Scientist: The target is a putative restriction endonuclease domain-containing protein.

Its sequence is: MMPVEDFEALARGCPETVTLELINGKLEVKAVRDGDHGTIFMWLLRQCLRHRPDLDLHPEQGLMVEPHRQGRARPYGALAPRRHFAGQGEWAPTSGVLMTVDMTSYDDDHASACPYAAAGIPLRLLIDRRSGTFAVRSEPDSVRYRHQRLYDFGEAVALPHPVSITVNTEELKNYTG

The starting minibinder is: MDEVKKMLREAIERAVERLAKENGFENDEDLEQFKKRVREALSEALSSPLESLEEYREEKKRR

Colleague: All structures and binding effects here are computed predictions, not measurements.

Scientist: The first step changes the binder by R18M and L53G. Is this variant a stronger binder than the starting design?

Colleague: No, it is predicted to be far weaker. R18, on the binder's first helix, hydrogen bonds to the backbone of target V29, while L53, on the second, rests against target D6. The variant has no reliable modelled placement, so its contacts are unknown, and either substitution could be responsible.

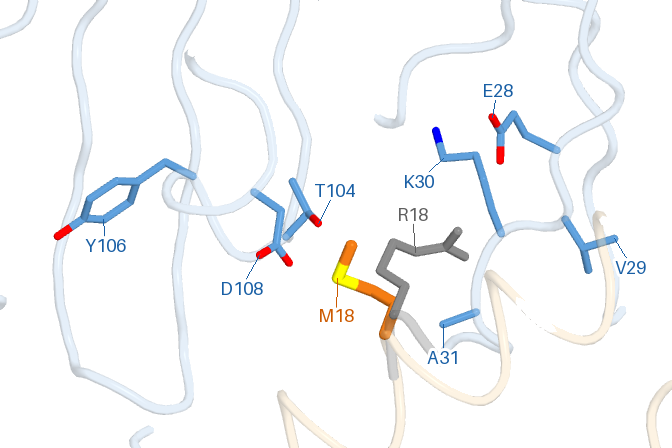
R18M near target E28, V29 and T104, with the old side chain gray, the new one orange and target residues blue. These views use one predicted model apiece and draw its polar contacts as dashes; the text follows the consensus of the predictions, so the two can differ.

Scientist: Tell me whether L53A alone affects how the binder binds the target.

Colleague: It seems to: predicted binding weakens. The bound arrangement is again uncertain, but alanine is probably too short to replace leucine's contact with target D6. The starting sequence remains the working design.

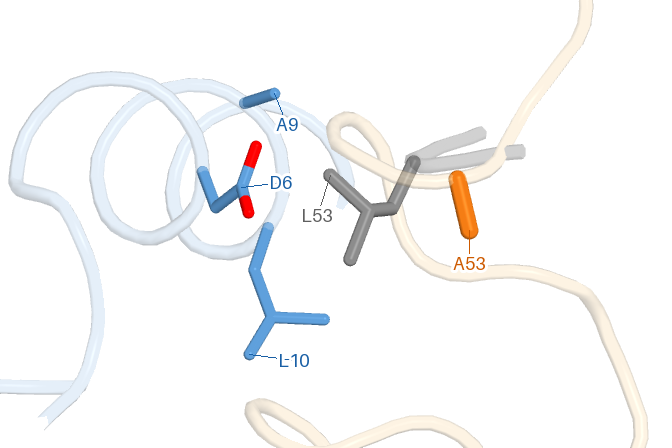
L53A, overlaid on the earlier pose, beside target D6, A9 and L10.

Scientist: Is the A15G variant worse at binding the target than the working design?

Colleague: No, it is predicted to be about equivalent. Losing this first-helix methyl group removes most of its contact with target V29. Elsewhere, binder R18 and K21 gain salt bridges to target E28 and D108, and binder A45 settles against target P15. These may offset the loss, but the substitution is not kept.

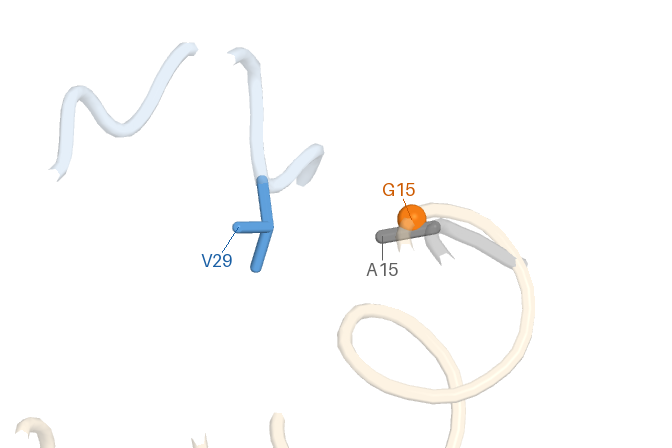
A15G beside target V29.

Scientist: I only have budget for variants that improve binding. Does A11G with V38N, S48P and R62G qualify?

Colleague: It doesn't; predicted binding drops sharply, with no dependable pose. Of these binder residues, only A11 has a steady contact beforehand, against target L27. The other three lie on the second helix, where proline, glycine and asparagine could destabilize the fold without touching the target.

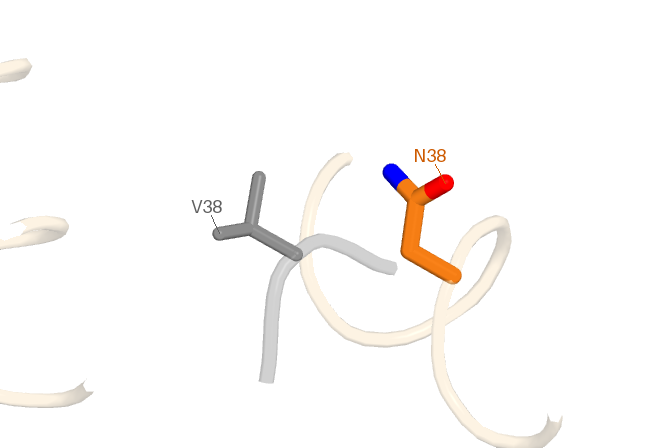
V38N, overlaid on the earlier pose, with no target residue close enough to draw.

Scientist: Identify the impact of M7Q, L8Q, I12V and L46I on binding strength.

Colleague: Computed binding strength decreases greatly. Binder M7 lies against target M1 and M2, and binder L8 against target L27, while binder I12 and L46 only graze the area around target V29. The new contacts are unresolved, though polar glutamines plausibly suit that hydrophobic patch poorly.

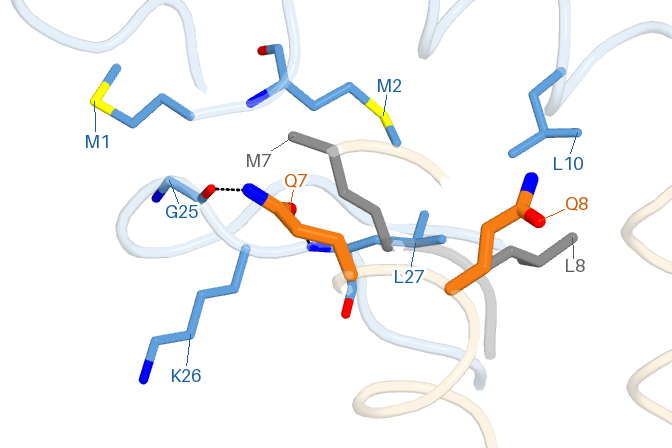
M7Q and L8Q near target M1, M2 and L27.

Scientist: Is the variant with A11W and Y56M a stronger binder than the working design?

Colleague: No, far weaker in the prediction, and it cannot be placed with confidence. Binder A11 fits against target L27, whereas Y56, on the second helix, only brushes target E5 and D6. Tryptophan may be too bulky for the alanine's space, but this step doesn't isolate it.

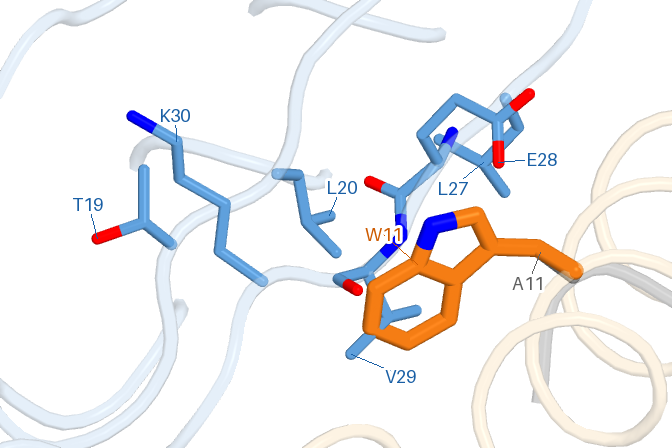
A11W, overlaid on the earlier pose, near target L27, E28 and V29.

Scientist: Tell me whether M7Q with R14Y affects binding.

Colleague: It seems to: modelled binding weakens. R14, on the binder's first helix, holds a target strand through a hydrogen bond to the L27 backbone and a salt bridge to E28. No clear pose emerges, but tyrosine cannot supply that positive charge, and glutamine is less hydrophobic than the methionine facing target M1 and M2.

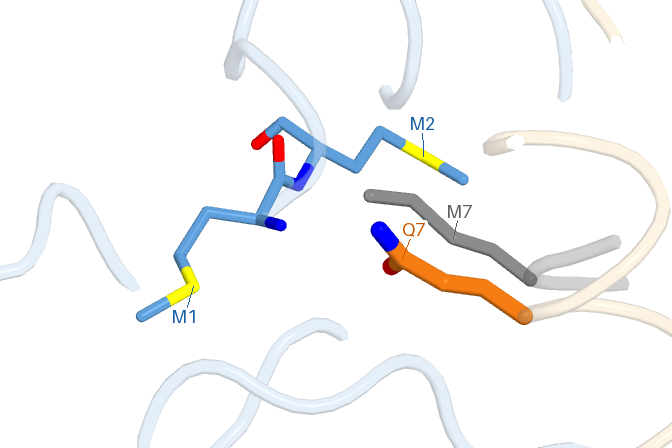
M7Q beside target M1 and M2.

Scientist: Is the variant with V4E, M7E, A11S and L19F worse at binding?

Colleague: Yes, it is predicted to be much worse. Binder V4, M7 and A11 face the nonpolar patch of target M1, M2 and L27, and binder L19 meets target A31. Putting charged and polar groups against that patch is a plausible cost, as is the larger phenylalanine, though there is no trustworthy pose to check.

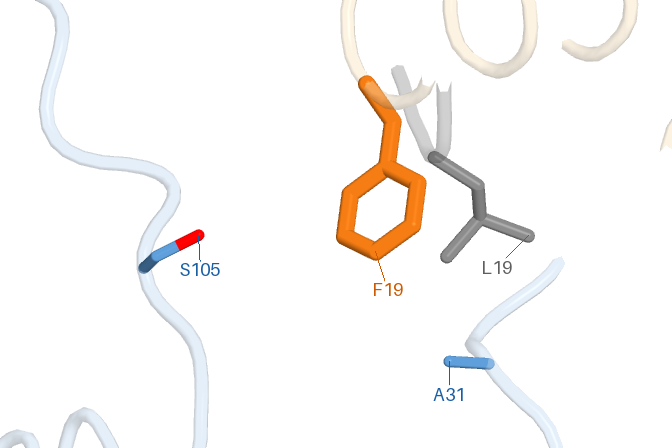
L19F, overlaid on the earlier pose, near target A31 and S105.

Scientist: My budget covers only improvements. Does A11L with A15I, R18V and E22D qualify?

Colleague: It doesn't; expected binding falls steeply, and the placement is uncertain. The binder's two alanines sit against target L27 and V29, where larger residues may crowd. Valine cannot make R18's side-chain hydrogen bond to target V29, and aspartate shortens the side chain that reaches target T104. Their separate effects are unknown.

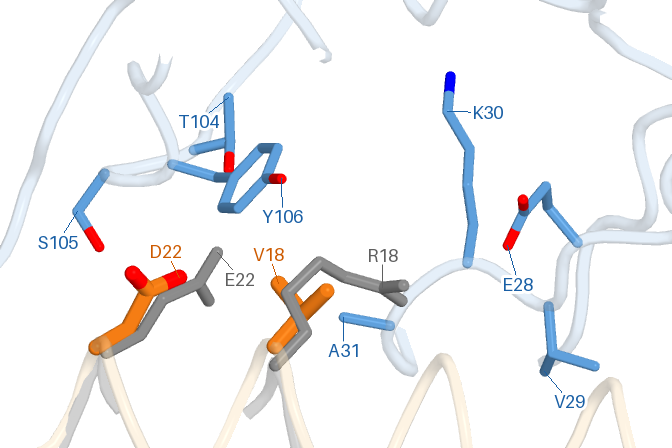
R18V and E22D, overlaid on the earlier pose, near target V29, A31 and T104.

Scientist: Identify the impact of L8H and A45I on binding strength.

Colleague: Predicted strength decreases greatly, leaving no well-defined complex. Histidine puts a polar ring where binder L8 meets target L27. Isoleucine adds bulk on the second helix, where A45 skims target P15 and V18. Either could spoil the fit.

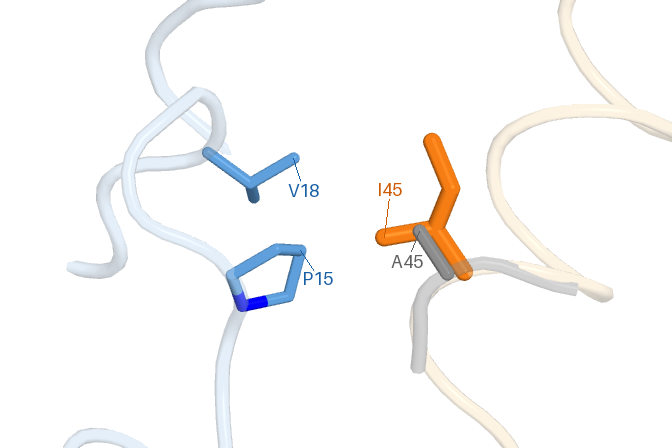
A45I beside target P15 and V18.

Scientist: Is R18V alone a stronger binder than the working design?

Colleague: Yes, it is predicted to be far stronger, and it becomes the working design. The hydrogen bond to target V29 disappears, and the valine only grazes target T104. The gains lie elsewhere: binder V4 and P49 now meet target L10, and binder S52 hydrogen bonds to the backbone of target A9. Removing the long arginine may let both helices seat better. In the earlier step containing R18V, its companions apparently masked the benefit.

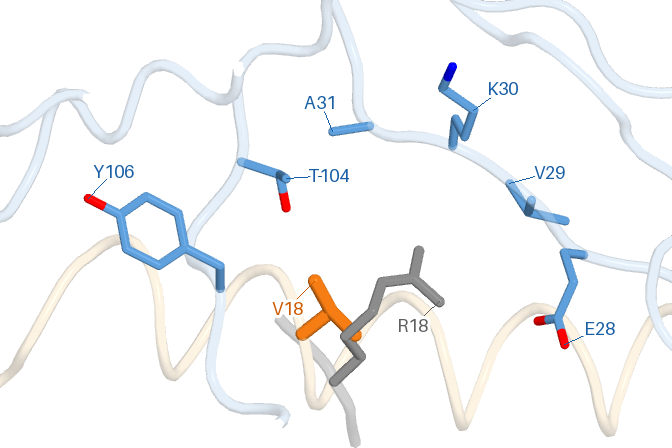
R18V near target V29, T104 and Y106.

Scientist: Tell me whether adding E17D and P49A affects binding.

Colleague: It seems to: predicted binding improves, and both are carried forward. Binder position 17 has no stable contact before or after. On the second helix, A49 keeps proline's contacts with target L10 and C14 and adds a backbone-to-backbone hydrogen bond with target G13. Binder S48 also bonds to that glycine's backbone, and binder L46 nestles against target V18 and V29. Unlike proline, alanine has a backbone NH to donate, which may help, though E17D's share is not separated.

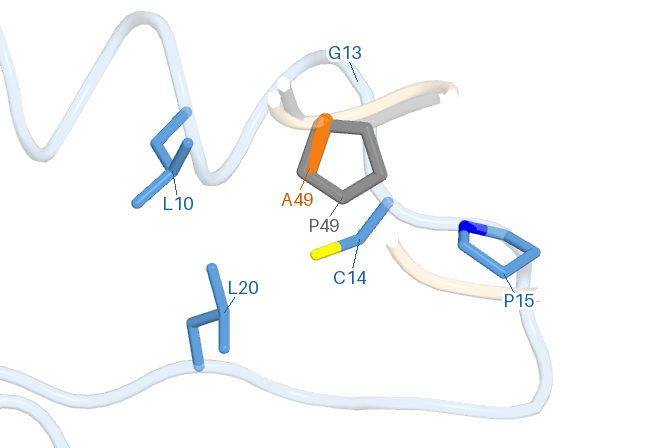
P49A near target L10, G13 and C14.

Scientist: Is the variant with A45M and A49I worse than this working design?

Colleague: Yes, its computed binding is far worse. Binder A49 lies close against target L10, G13 and C14, with binder A45 at the edge of target P15 and V18. The variant's contacts cannot be assigned, but larger side chains could push the backbones out of hydrogen-bonding range.

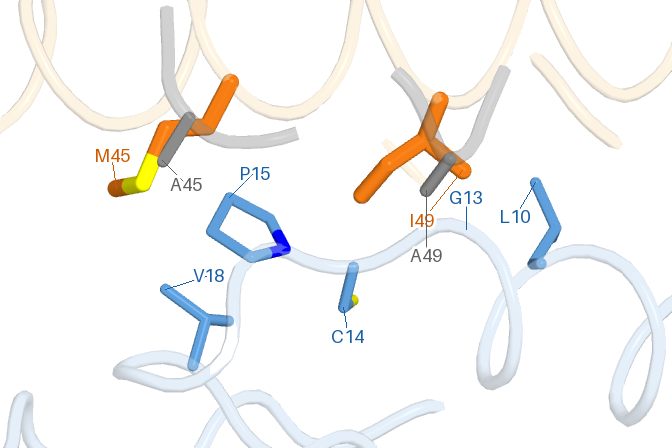
A49I and A45M near target L10, G13, C14, P15 and V18.

Scientist: Does A45E with L50Y earn a place in a budget reserved for better binders?

Colleague: It doesn't; predicted binding goes down a long way. Binder E45 gains a hydrogen bond to target T17 and contact with target V18, while binder Y50, like the leucine, only brushes target L10. Binder L42 loses its contact with target V29. Placing a charge beside nonpolar residues may cost something, but the contacts don't explain so large a drop.

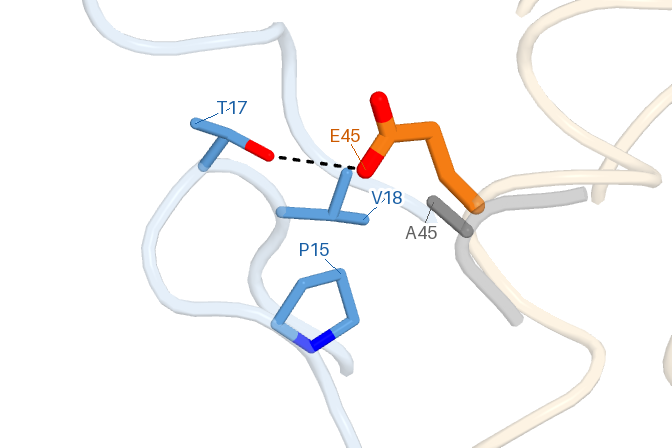
A45E near target P15, T17 and V18.

Scientist: Identify the impact of R14K, E22Q, S48Y and S52L on binding strength.

Colleague: Modelled strength decreases greatly. K14 keeps the salt bridge to target E28 but loses the bond to the target L27 backbone. Q22 trades hydrogen bonds to target T104 and S105 for one from its backbone to target R130. Y48 and L52 give up the serines' bonds to target G13 and A9, and binder L46 and A49 lose hydrophobic contacts. New contacts, including a salt bridge from binder K21 to target D108, apparently don't compensate.

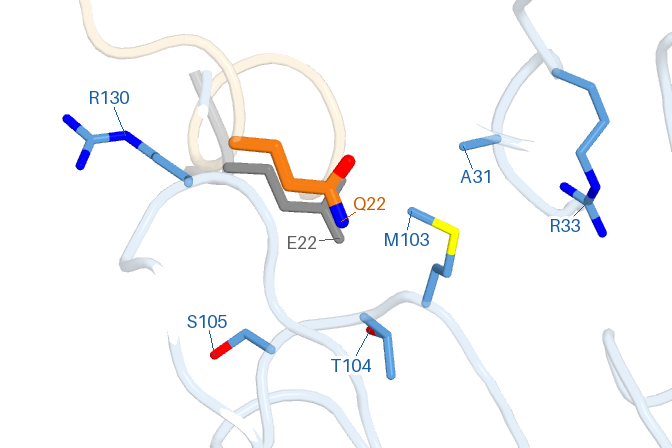
E22Q near target R33, T104, S105 and R130.

Scientist: Is the variant with R14Y and E22D a stronger binder than the working design?

Colleague: No, it is predicted to be weaker. Y14 makes no lasting contact, forfeiting arginine's hold on target L27 and E28. D22 still touches and hydrogen bonds to target S105, but no longer bonds to target T104. Both the lost charge and the shorter reach may matter.

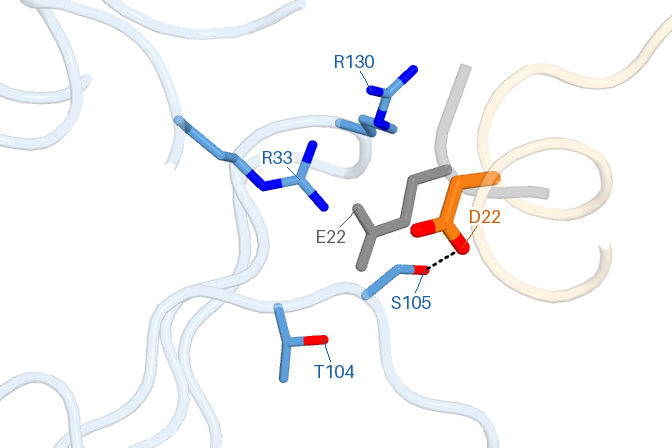
E22D near target R33, T104 and S105.

Scientist: Tell me whether M7R, A11G, A15E and K21Y together affect binding.

Colleague: They seem to: predicted binding improves, and all four are kept. R7 lies against target M1 and L27 instead of M2, while G11 retains only light contact with the target strand. E15 still meets target V29, and adds contact with target K30, a hydrogen bond to the A31 backbone and a salt bridge with R33. Y21 exchanges lysine's salt bridge to target D107 for packing against target Y106, D128 and R130, with a hydrogen bond to D128. Binder D17 and V18 also reach target Y106, although binder E22 lets go of target S105. The broader interface may explain the gain, but no substitution can be credited alone.

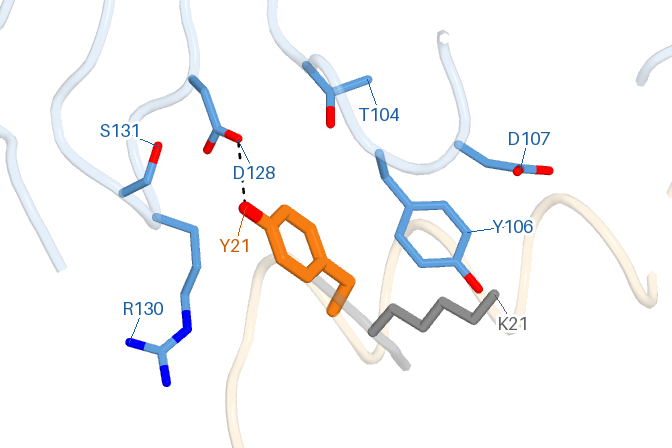
K21Y near target Y106, D107, D128 and R130.

Scientist: Which design comes out best overall?

Colleague: That one, with predicted binding far better than the start and a confidently modelled interface. It carries M7R, A11G, A15E, E17D, R18V, K21Y and P49A.

Its sequence is: MDEVKKRLREGIEREVDVLAYENGFENDEDLEQFKKRVREALSEALSSALESLEEYREEKKRR

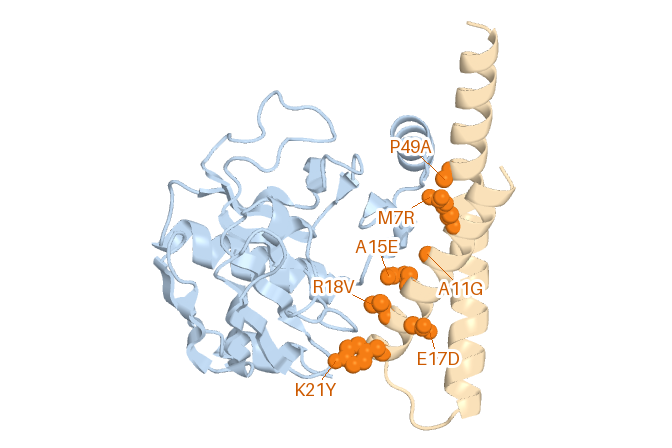
The final complex, with the target pale blue, the binder pale orange and side chains that differ from the start as orange spheres.

Scientist: What does this target want from a binder?

Colleague: On the first helix, the predictions favor nonpolar V4 and L8 against target M2, L10 and L27, with a long side chain at position 7. Arginine at 14 binds both the target strand's backbone and E28. Glutamates at 15 and 22 pair with target R33, and tyrosine at 21 offers a ring and a hydroxyl to target Y106 and D128. Valine in place of arginine at 18 is the clearest single gain.

On the second helix, they favor leucine at 46 against target V18, L20 and V29, and small residues, S48, A49 and S52, that hydrogen bond to the target backbone at G13 and A9. Binder L53, Y56 and R57 cover the target helix around D6, with leucine preferred to alanine at 53.

They disfavor variants that put bulk at binder positions 11, 45 or 49, make position 8 polar, or replace R14 or the two serines. Those warnings come from combined substitutions, so each is tentative: R18V and A11G both appear in poorly predicted variants as well as in the best design.